A lysine on a helix of the target, a DUF3717 domain-containing protein, sits between two aspartates of the starting nanobody (VHH). The nanobody's CDR3 lies across neighbouring helical surface, and its framework meets the far end of the lysine's helix. All structures and binding outcomes here are computed predictions, untested by experiment.

Target sequence: MSEISIHELEAAINFWRARSPSSGDELVLCKEASALSKPYALMIVQRQHTLSPDRLDGIAKLAWQSYVHLKNSL

Starting nanobody: EVKLVESGGGLVQPGGSLRLSCAASGFTVSTADMGWYRQTPGKQRDLVADINRRGSTDYGDSVKGRFTISRDNTKNTVYLQMNSLKPEDTAVYYCAALRFTGPLRLYWGQGTQVTVSS

Folding the sequences together gives this model.
Amino acid sequence: MSEISIHELEAAINFWRARSPSSGDELVLCKEASALSKPYALMIVQRQHTLSPDRLDGIAKLAWQSYVHLKNSL
Amino acid sequence: EVKLVESGGGLVQPGGSLRLSCAASGFTVSTADMGWYRQTPGKQRDLVADINRRGSTDYGDSVKGRFTISRDNTKNTVYLQMNSLKPEDTAVYYCAALRFTGPLRLYWGQGTQVTVSS
Repeated sequence: MSEISIHELEAAINFWRARSPSSGDELVLCKEASALSKPYALMIVQRQHTLSPDRLDGIAKLAWQSYVHLKNSL
Repeated sequence: EVKLVESGGGLVQPGGSLRLSCAASGFTVSTADMGWYRQTPGKQRDLVADINRRGSTDYGDSVKGRFTISRDNTKNTVYLQMNSLKPEDTAVYYCAALRFTGPLRLYWGQGTQVTVSS
């Protein structure tokens, strides 16, 4: 798998945020967006521009893989 | 304006304890993913602990079981309780907030020095 850019990871987070239940504020976030936010924050902290997909695990890996599948089907 | 102010750092002997505080203003800590990171000279910042909007916590392997992150929404403050401190814990500790209001935005404090030495 190719490296994930920080921009692609941000796009994945925003994809899942758009599918989160709306409560009229920022308090509700689906598990996929929440899980991807951890590696995203770490990339910013460490000034990393790319991330290996192998560094994703658990819900974050499934969230990324599902995003890629759904993005390619649209 | 969003601000994060760390406090509680200092010099402590090995085996000692410290509690760091991160006072937030300009947003409510329960609406953000909050975390503590640390940096030693010449190294990148590493995750110490985080607490998400739902209250779920995670820790770096080297601090698990010794450090506890917590959040007090009434004081709009996040804490890091550090027990059984080791010289390897010597670092600048930073509080961070990832906000989900509009575009994703990560905010940092200025950091607080923790030194574990005899």

Numbering is sequential along each chain and follows no antibody scheme. Every replacement is made in the binder, on the best design so far, called the incumbent.

In round 1, according to the structural model, p.Arg53Thr leaves binding essentially unaffected. The CDR2 arginine only grazes target Glu26, and threonine is similarly marginal against the target loop from Leu27 to Leu29. Although binder Arg54 gains contact with target Val28, the starting design remains the incumbent.

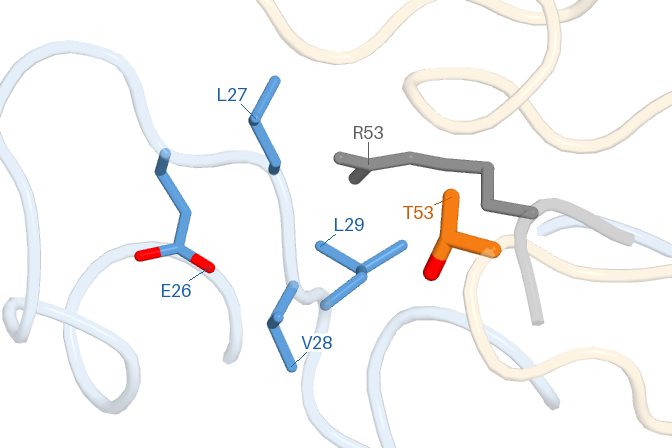
Close-up of p.Arg53Thr, with the old side chain in gray, the new one in orange and target Glu26 to Leu29 in blue. Here and below, any dashes link polar atoms that lie close in one sampled model; only those that persist from model to model count as bonds in the text.

In round 2, p.Asp33Leu yields a predicted tighter binder. The CDR1 aspartate scarcely reaches target Ser34 and Ser37, whereas leucine rests against Ser37 and Lys38, plausibly covering the lysine's hydrocarbon stem. Binder Asp50 and Asn52 also close against Lys38 and Ser56 gains a backbone hydrogen bond to it, while binder Arg45 loses its packing against target Val45. Leu33 is carried forward.

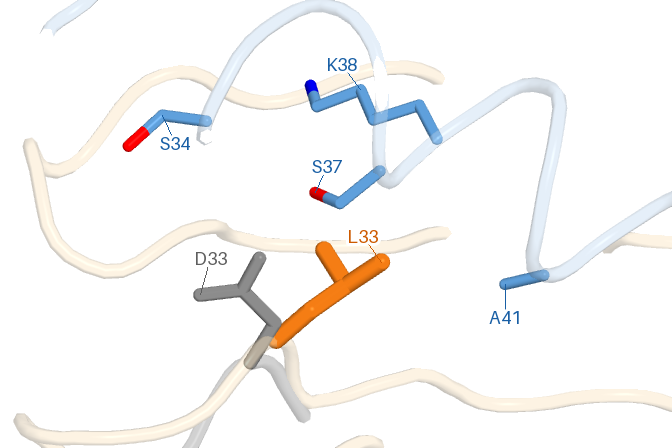
Close-up of p.Asp33Leu with target Ser34, Ser37, Lys38 and Ala41.

Introduced into the incumbent in round 3, p.Asp50Arg and p.Leu104Asn produce a large loss in predicted binding. Asp50 in CDR2 normally forms a salt bridge with target Lys38, and Leu104 in CDR3 nestles against target Ile13, Arg17 and Tyr40. The variant cannot be placed reliably and is dropped. Charge repulsion and lost hydrophobic packing are both plausible causes.

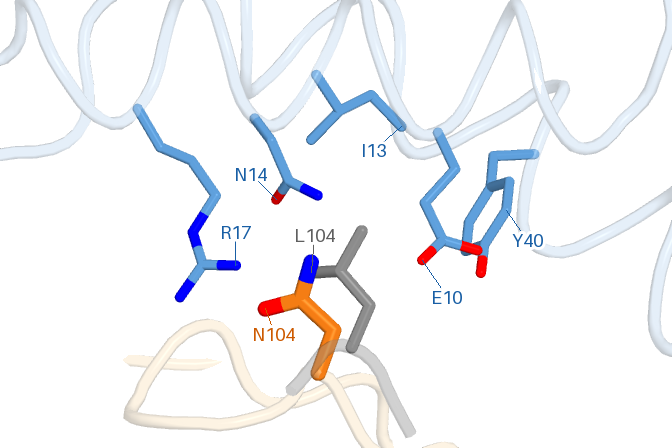
Close-up of p.Leu104Asn, laid onto the earlier design's pose, with target Ile13, Arg17 and Tyr40.

With p.Asn52Asp in round 4, computed binding comes out stronger than for the incumbent. This CDR2 residue keeps its packing against target Lys38 and adds a salt bridge to it. Because the two side chains are nearly the same shape, the added charge is the likely benefit. Asp52 is retained.

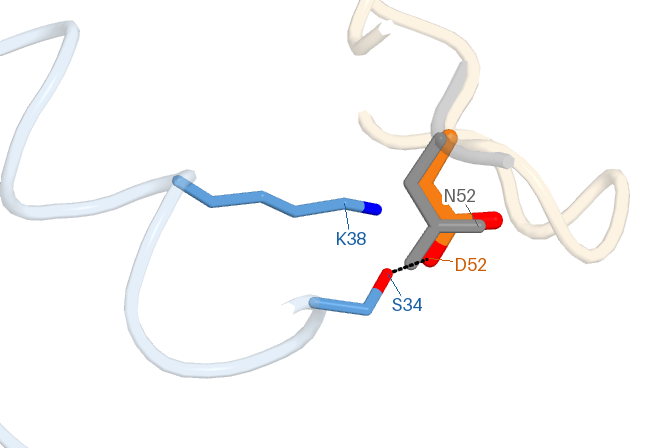
Close-up of p.Asn52Asp with target Ser34 and Lys38.

In round 5, the model indicates that p.Asp52Asn with p.Leu104Phe sharply decreases binding. The first removes the charge paired with target Lys38, and the second puts a rigid, larger ring where leucine fits against target Ile13, Arg17 and Tyr40. No dependable complex emerges to show which matters more, and neither is kept.

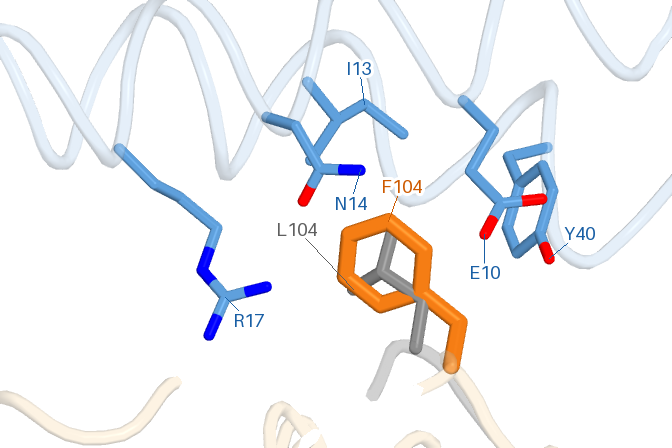
Close-up of p.Leu104Phe with target Ile13, Arg17 and Tyr40.

In round 6, p.Ser56Tyr and p.Leu106Ala yield a binder predicted to match the incumbent. In CDR2, Tyr56 loses the backbone hydrogen bond to target Lys38, while in CDR3, Ala106 still meets target Ile44. Binder Tyr37, Arg45 and Phe100 gain packing against target Leu42, Val45 and Arg17, respectively, which may compensate. The incumbent stands.

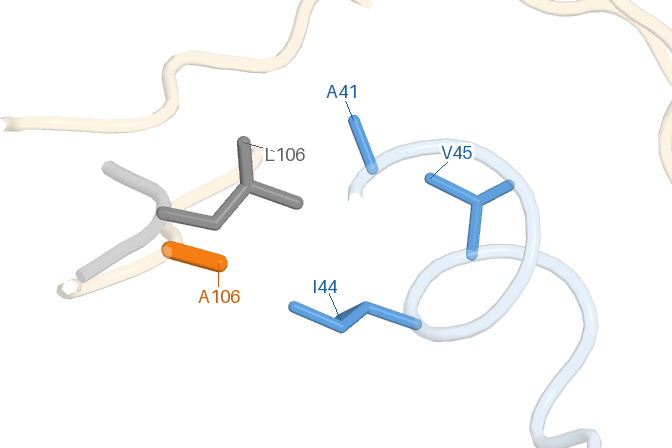
Close-up of p.Leu106Ala with target Ala41, Ile44 and Val45.

Introduced in round 7, p.Ser30Asp produces no net change in modelled binding. Neither side chain at this CDR1 position makes lasting contact with the target, so the new charge has no evident partner. It is not adopted.

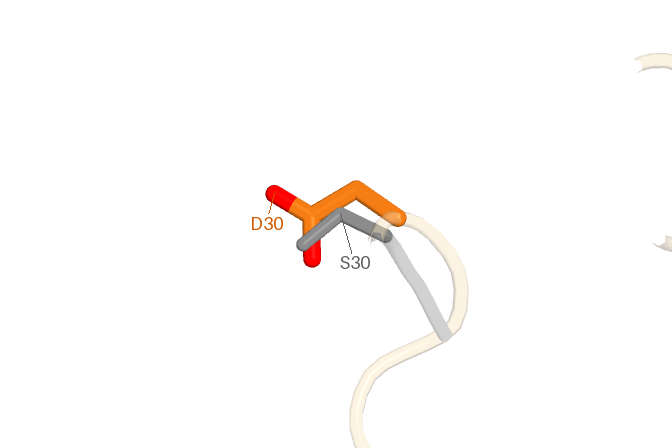
Close-up of p.Ser30Asp, with no target residue near enough to be drawn.

With p.Leu33Asn and p.Leu98Ile in round 8, predicted binding comes out far weaker. Asn33 trades packing against target Ser37 and Lys38 for hydrogen bonds to Ser34 and Ser37. Ile98 in CDR3 keeps target Ser37 and Tyr40 and adds Ala41. Elsewhere, binder Ser56 loses its bond to target Lys38, and binder Leu104 its packing against target Arg17. The new polar contacts may not repay the lost packing, though isoleucine's branching could also contribute. Both replacements are discarded.

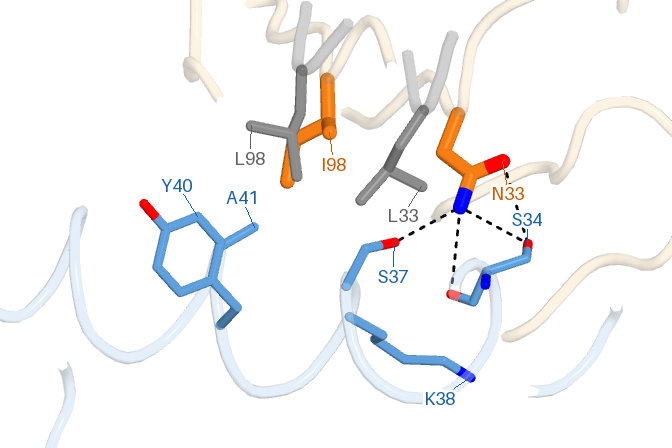
Close-up of p.Leu33Asn and p.Leu98Ile with target Ser34, Ser37, Lys38, Tyr40 and Ala41.

In round 9, according to the model, p.Leu106Lys greatly decreases binding. The contacts do not explain this: lysine still lies against target Ile44, and binder Arg45 and Phe100 even gain packing. A positive charge may be costly beside this nonpolar patch. Leu106 stays.

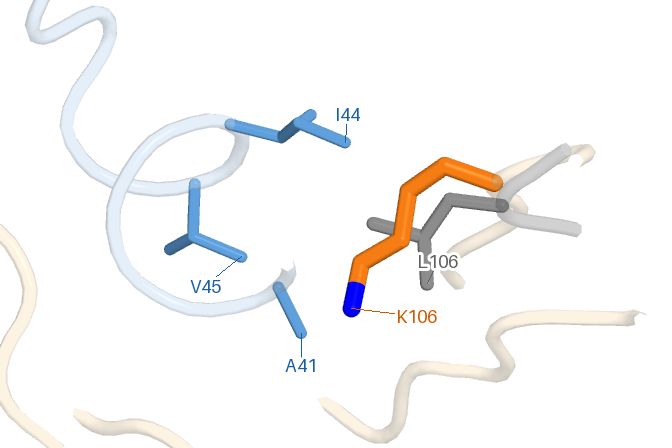
Close-up of p.Leu106Lys with target Ala41, Ile44 and Val45.

Applied together in round 10, p.Asp50Lys and p.Asp52Thr yield a much looser binder in the prediction. Both aspartates form salt bridges with target Lys38 in the incumbent. The variant removes both charges and sets a lysine beside the target's own, presumably turning attraction into repulsion. It finds no convincing binding orientation and is dropped.

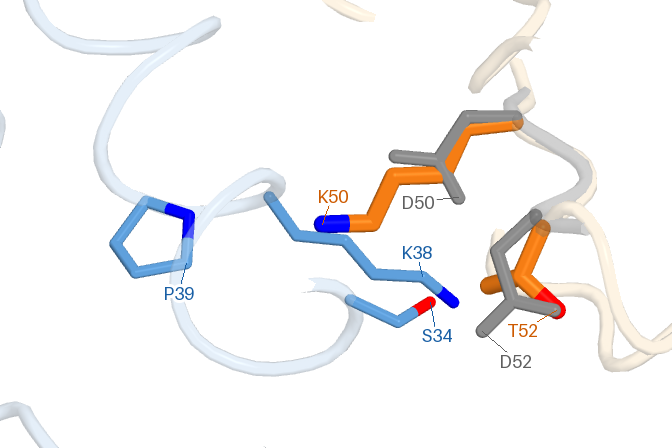
Close-up of p.Asp50Lys and p.Asp52Thr, laid onto the earlier design's pose, with target Ser34, Lys38 and Pro39.

Introduced in round 11, p.Leu33Asp and p.Leu98Tyr produce a large loss in computed binding. The two leucines together cover target Ser37, Lys38 and Tyr40, and without them the binder's placement is uncertain. Aspartate undoes the favourable replacement of round 2, and tyrosine may be too bulky against the helix, but their shares cannot be separated. Both leucines remain.

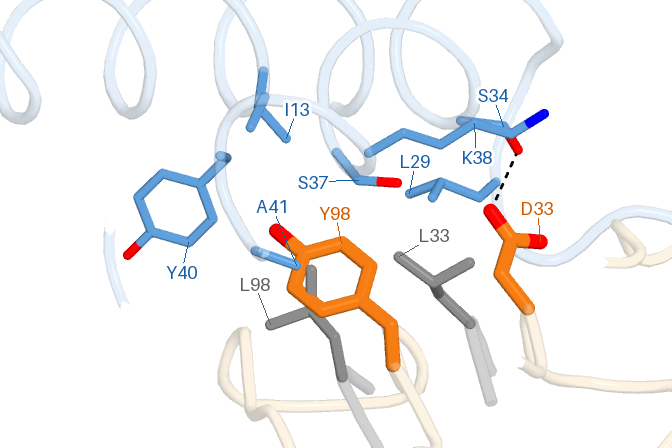
Close-up of p.Leu98Tyr and p.Leu33Asp with target Ser34, Ser37, Lys38 and Tyr40.

With p.Met34Trp and p.Leu104Thr in round 12, modelled binding comes out weaker. Position 34 in CDR1 makes no persistent target contact in either form. Thr104 keeps target Tyr40 and hydrogen bonds to Glu10 but gives up Ile13 and Arg17, and binder Gly102 loses its backbone bond to Arg17. Extra packing by binder Leu98 and Phe100 apparently falls short of compensating, although an indirect effect of Trp34 is possible. The pair is set aside.

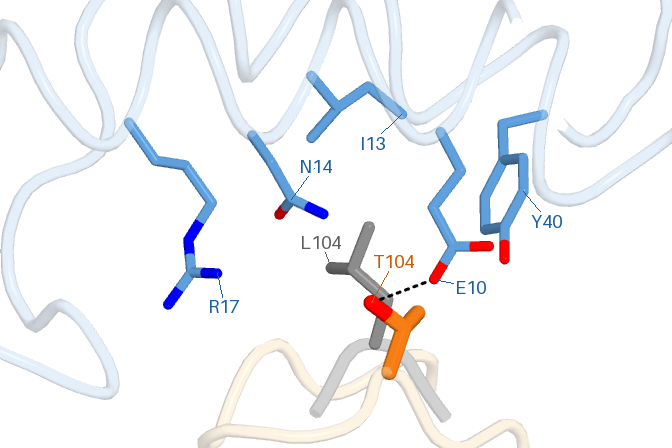
Close-up of p.Leu104Thr with target Glu10, Ile13, Arg17 and Tyr40.

In round 13, the model suggests that p.Ser56Gly leaves binding unaffected. The hydrogen bond to target Lys38 runs through the backbone and survives removal of the side chain, which therefore seems dispensable. The incumbent is unchanged.

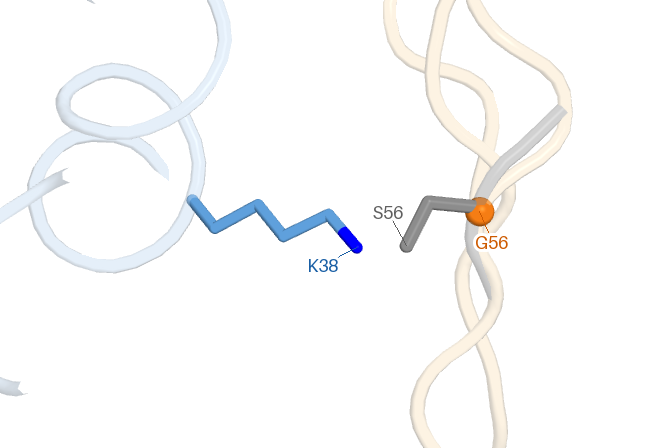
Close-up of p.Ser56Gly with target Lys38.

In round 14, p.Leu106Ser yields a binder computed to be equivalent to the incumbent. Serine only brushes target Ile44, while binder Tyr37 and Phe100 gain packing against target Leu42 and Arg17, respectively. With alanine and serine both tolerated, the lysine penalty probably reflects charge or length more than the absence of leucine. Serine is not adopted.

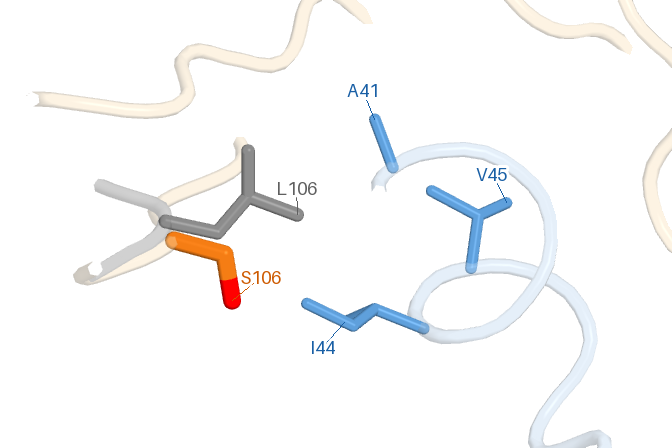
Close-up of p.Leu106Ser with target Ala41, Ile44 and Val45.

Introduced in round 15, p.Thr31Leu produces no net change in predicted binding. The CDR1 threonine has no stable target contact, and leucine just skims target Glu26 and Leu27, apparently too lightly to matter. Thr31 stays.

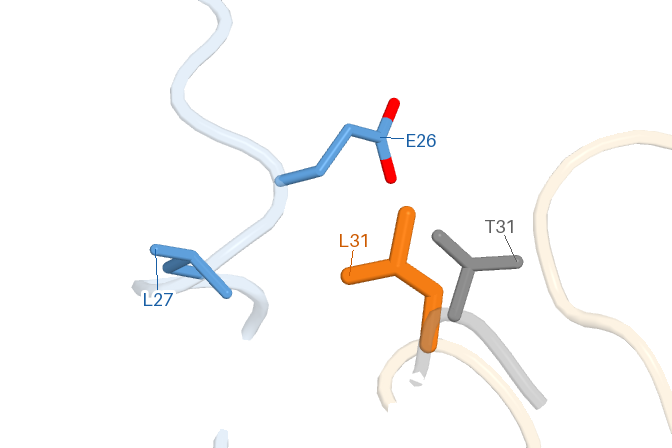
Close-up of p.Thr31Leu with target Glu26 and Leu27.

With p.Asp58Glu in round 16, computed binding comes out about equal to the incumbent's. The longer CDR2 side chain keeps its charge but loses the salt bridge to target Lys38, suggesting that this particular pairing contributes little. Asp58 stays.

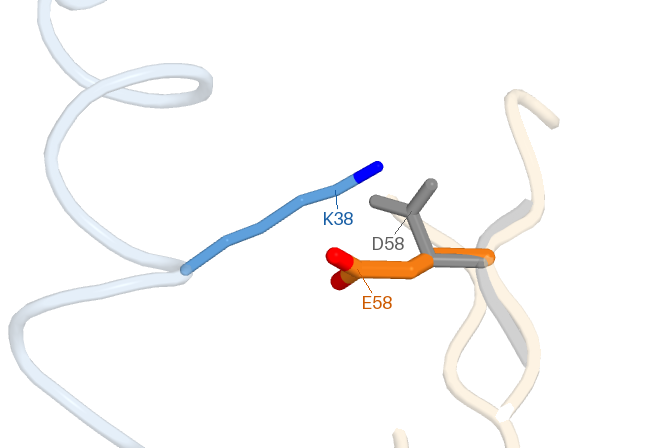
Close-up of p.Asp58Glu with target Lys38.

In round 17, according to the model, p.Arg53Glu leaves binding much the same. Arginine makes only glancing contact with target Glu26, Leu27 and Ser34, whereas glutamate leans on Leu29 and hydrogen bonds to Ser34. Binder Leu98 loses its packing against target Ser37, perhaps cancelling the benefit. The incumbent stands.

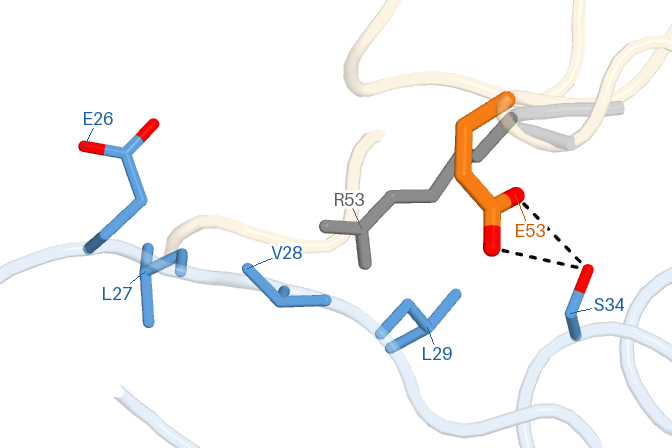
Close-up of p.Arg53Glu with target Glu26 to Leu29 and Ser34.

Applied together in round 18, p.Thr101Asp and p.Gly102Asp yield a predicted tighter binder. Both CDR3 positions face target Arg17. Asp101 makes a backbone hydrogen bond where threonine hardly made contact, Asp102 exchanges glycine's backbone bond for a salt bridge, and binder Phe100 adds packing against the same arginine. Charge complementarity is the likely explanation, though neither replacement can be credited alone. Both are carried forward.

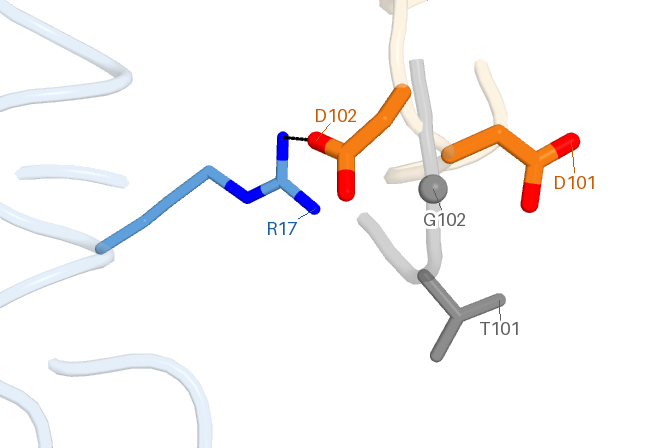
Close-up of p.Thr101Asp and p.Gly102Asp with target Arg17.

Introduced into this new incumbent in round 19, p.Asp52Asn produces a loss in predicted binding. Here Asp52 hydrogen bonds to target Ser34 and lies against Lys38 without a direct salt bridge, and asparagine keeps only the packing. As in round 4, a carboxylate seems better suited to these polar neighbours. The loss is milder than in round 5, suggesting that Phe104 contributed there, although the backgrounds differ. Asp52 is retained.

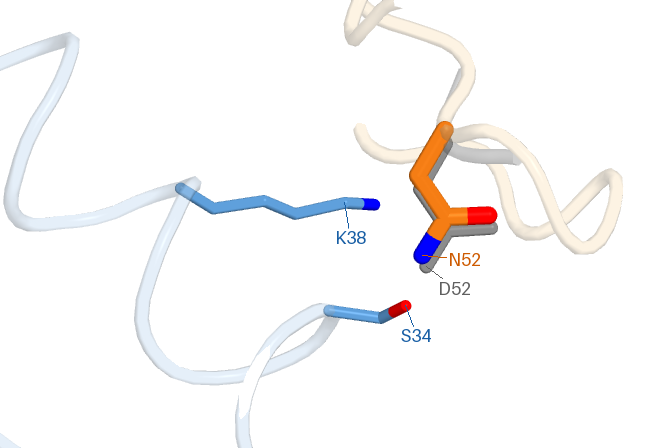
Close-up of p.Asp52Asn with target Ser34 and Lys38.

The best design overall is that of round 18, carrying p.Asp33Leu, p.Asn52Asp, p.Thr101Asp and p.Gly102Asp. It is predicted to bind far better than the starting nanobody, with moderate confidence in the modelled interface.

Final nanobody: EVKLVESGGGLVQPGGSLRLSCAASGFTVSTALMGWYRQTPGKQRDLVADIDRRGSTDYGDSVKGRFTISRDNTKNTVYLQMNSLKPEDTAVYYCAALRFDDPLRLYWGQGTQVTVSS

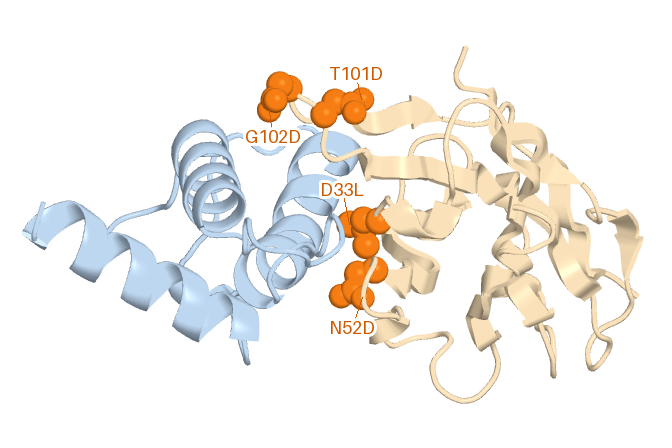
The whole final complex, with the target in pale blue, the binder in pale orange and side chains that differ from the start as orange spheres.

The predictions favor a binder that meets two basic target residues, Lys38 and Arg17, with both negative charge and nonpolar packing. Around Lys38, this means aspartates at binder positions 50 and 52 and leucine at 33, with the evidence clearest for 33 and 52, which were each changed alone. Around Arg17, it means the aspartate pair at binder positions 101 and 102, beside Phe100. Binder Leu98 and Leu104 cover the adjoining surface of target Ile13, Ser37 and Tyr40, and every variant altering either fares worse, though always alongside a second replacement. Framework contacts with target Val45 and Gln46 complete the interface, but their importance is untested.

Binder positions 30, 31, 53, 56 and 58 tolerate the replacements tried without predicted gain, and 106 accepts small side chains. The predictions disfavor lysine at 106, loss of the carboxylate at 52, and combinations that put positive charge at 50 or exchange the leucines at 33, 98 and 104 for polar or aromatic residues.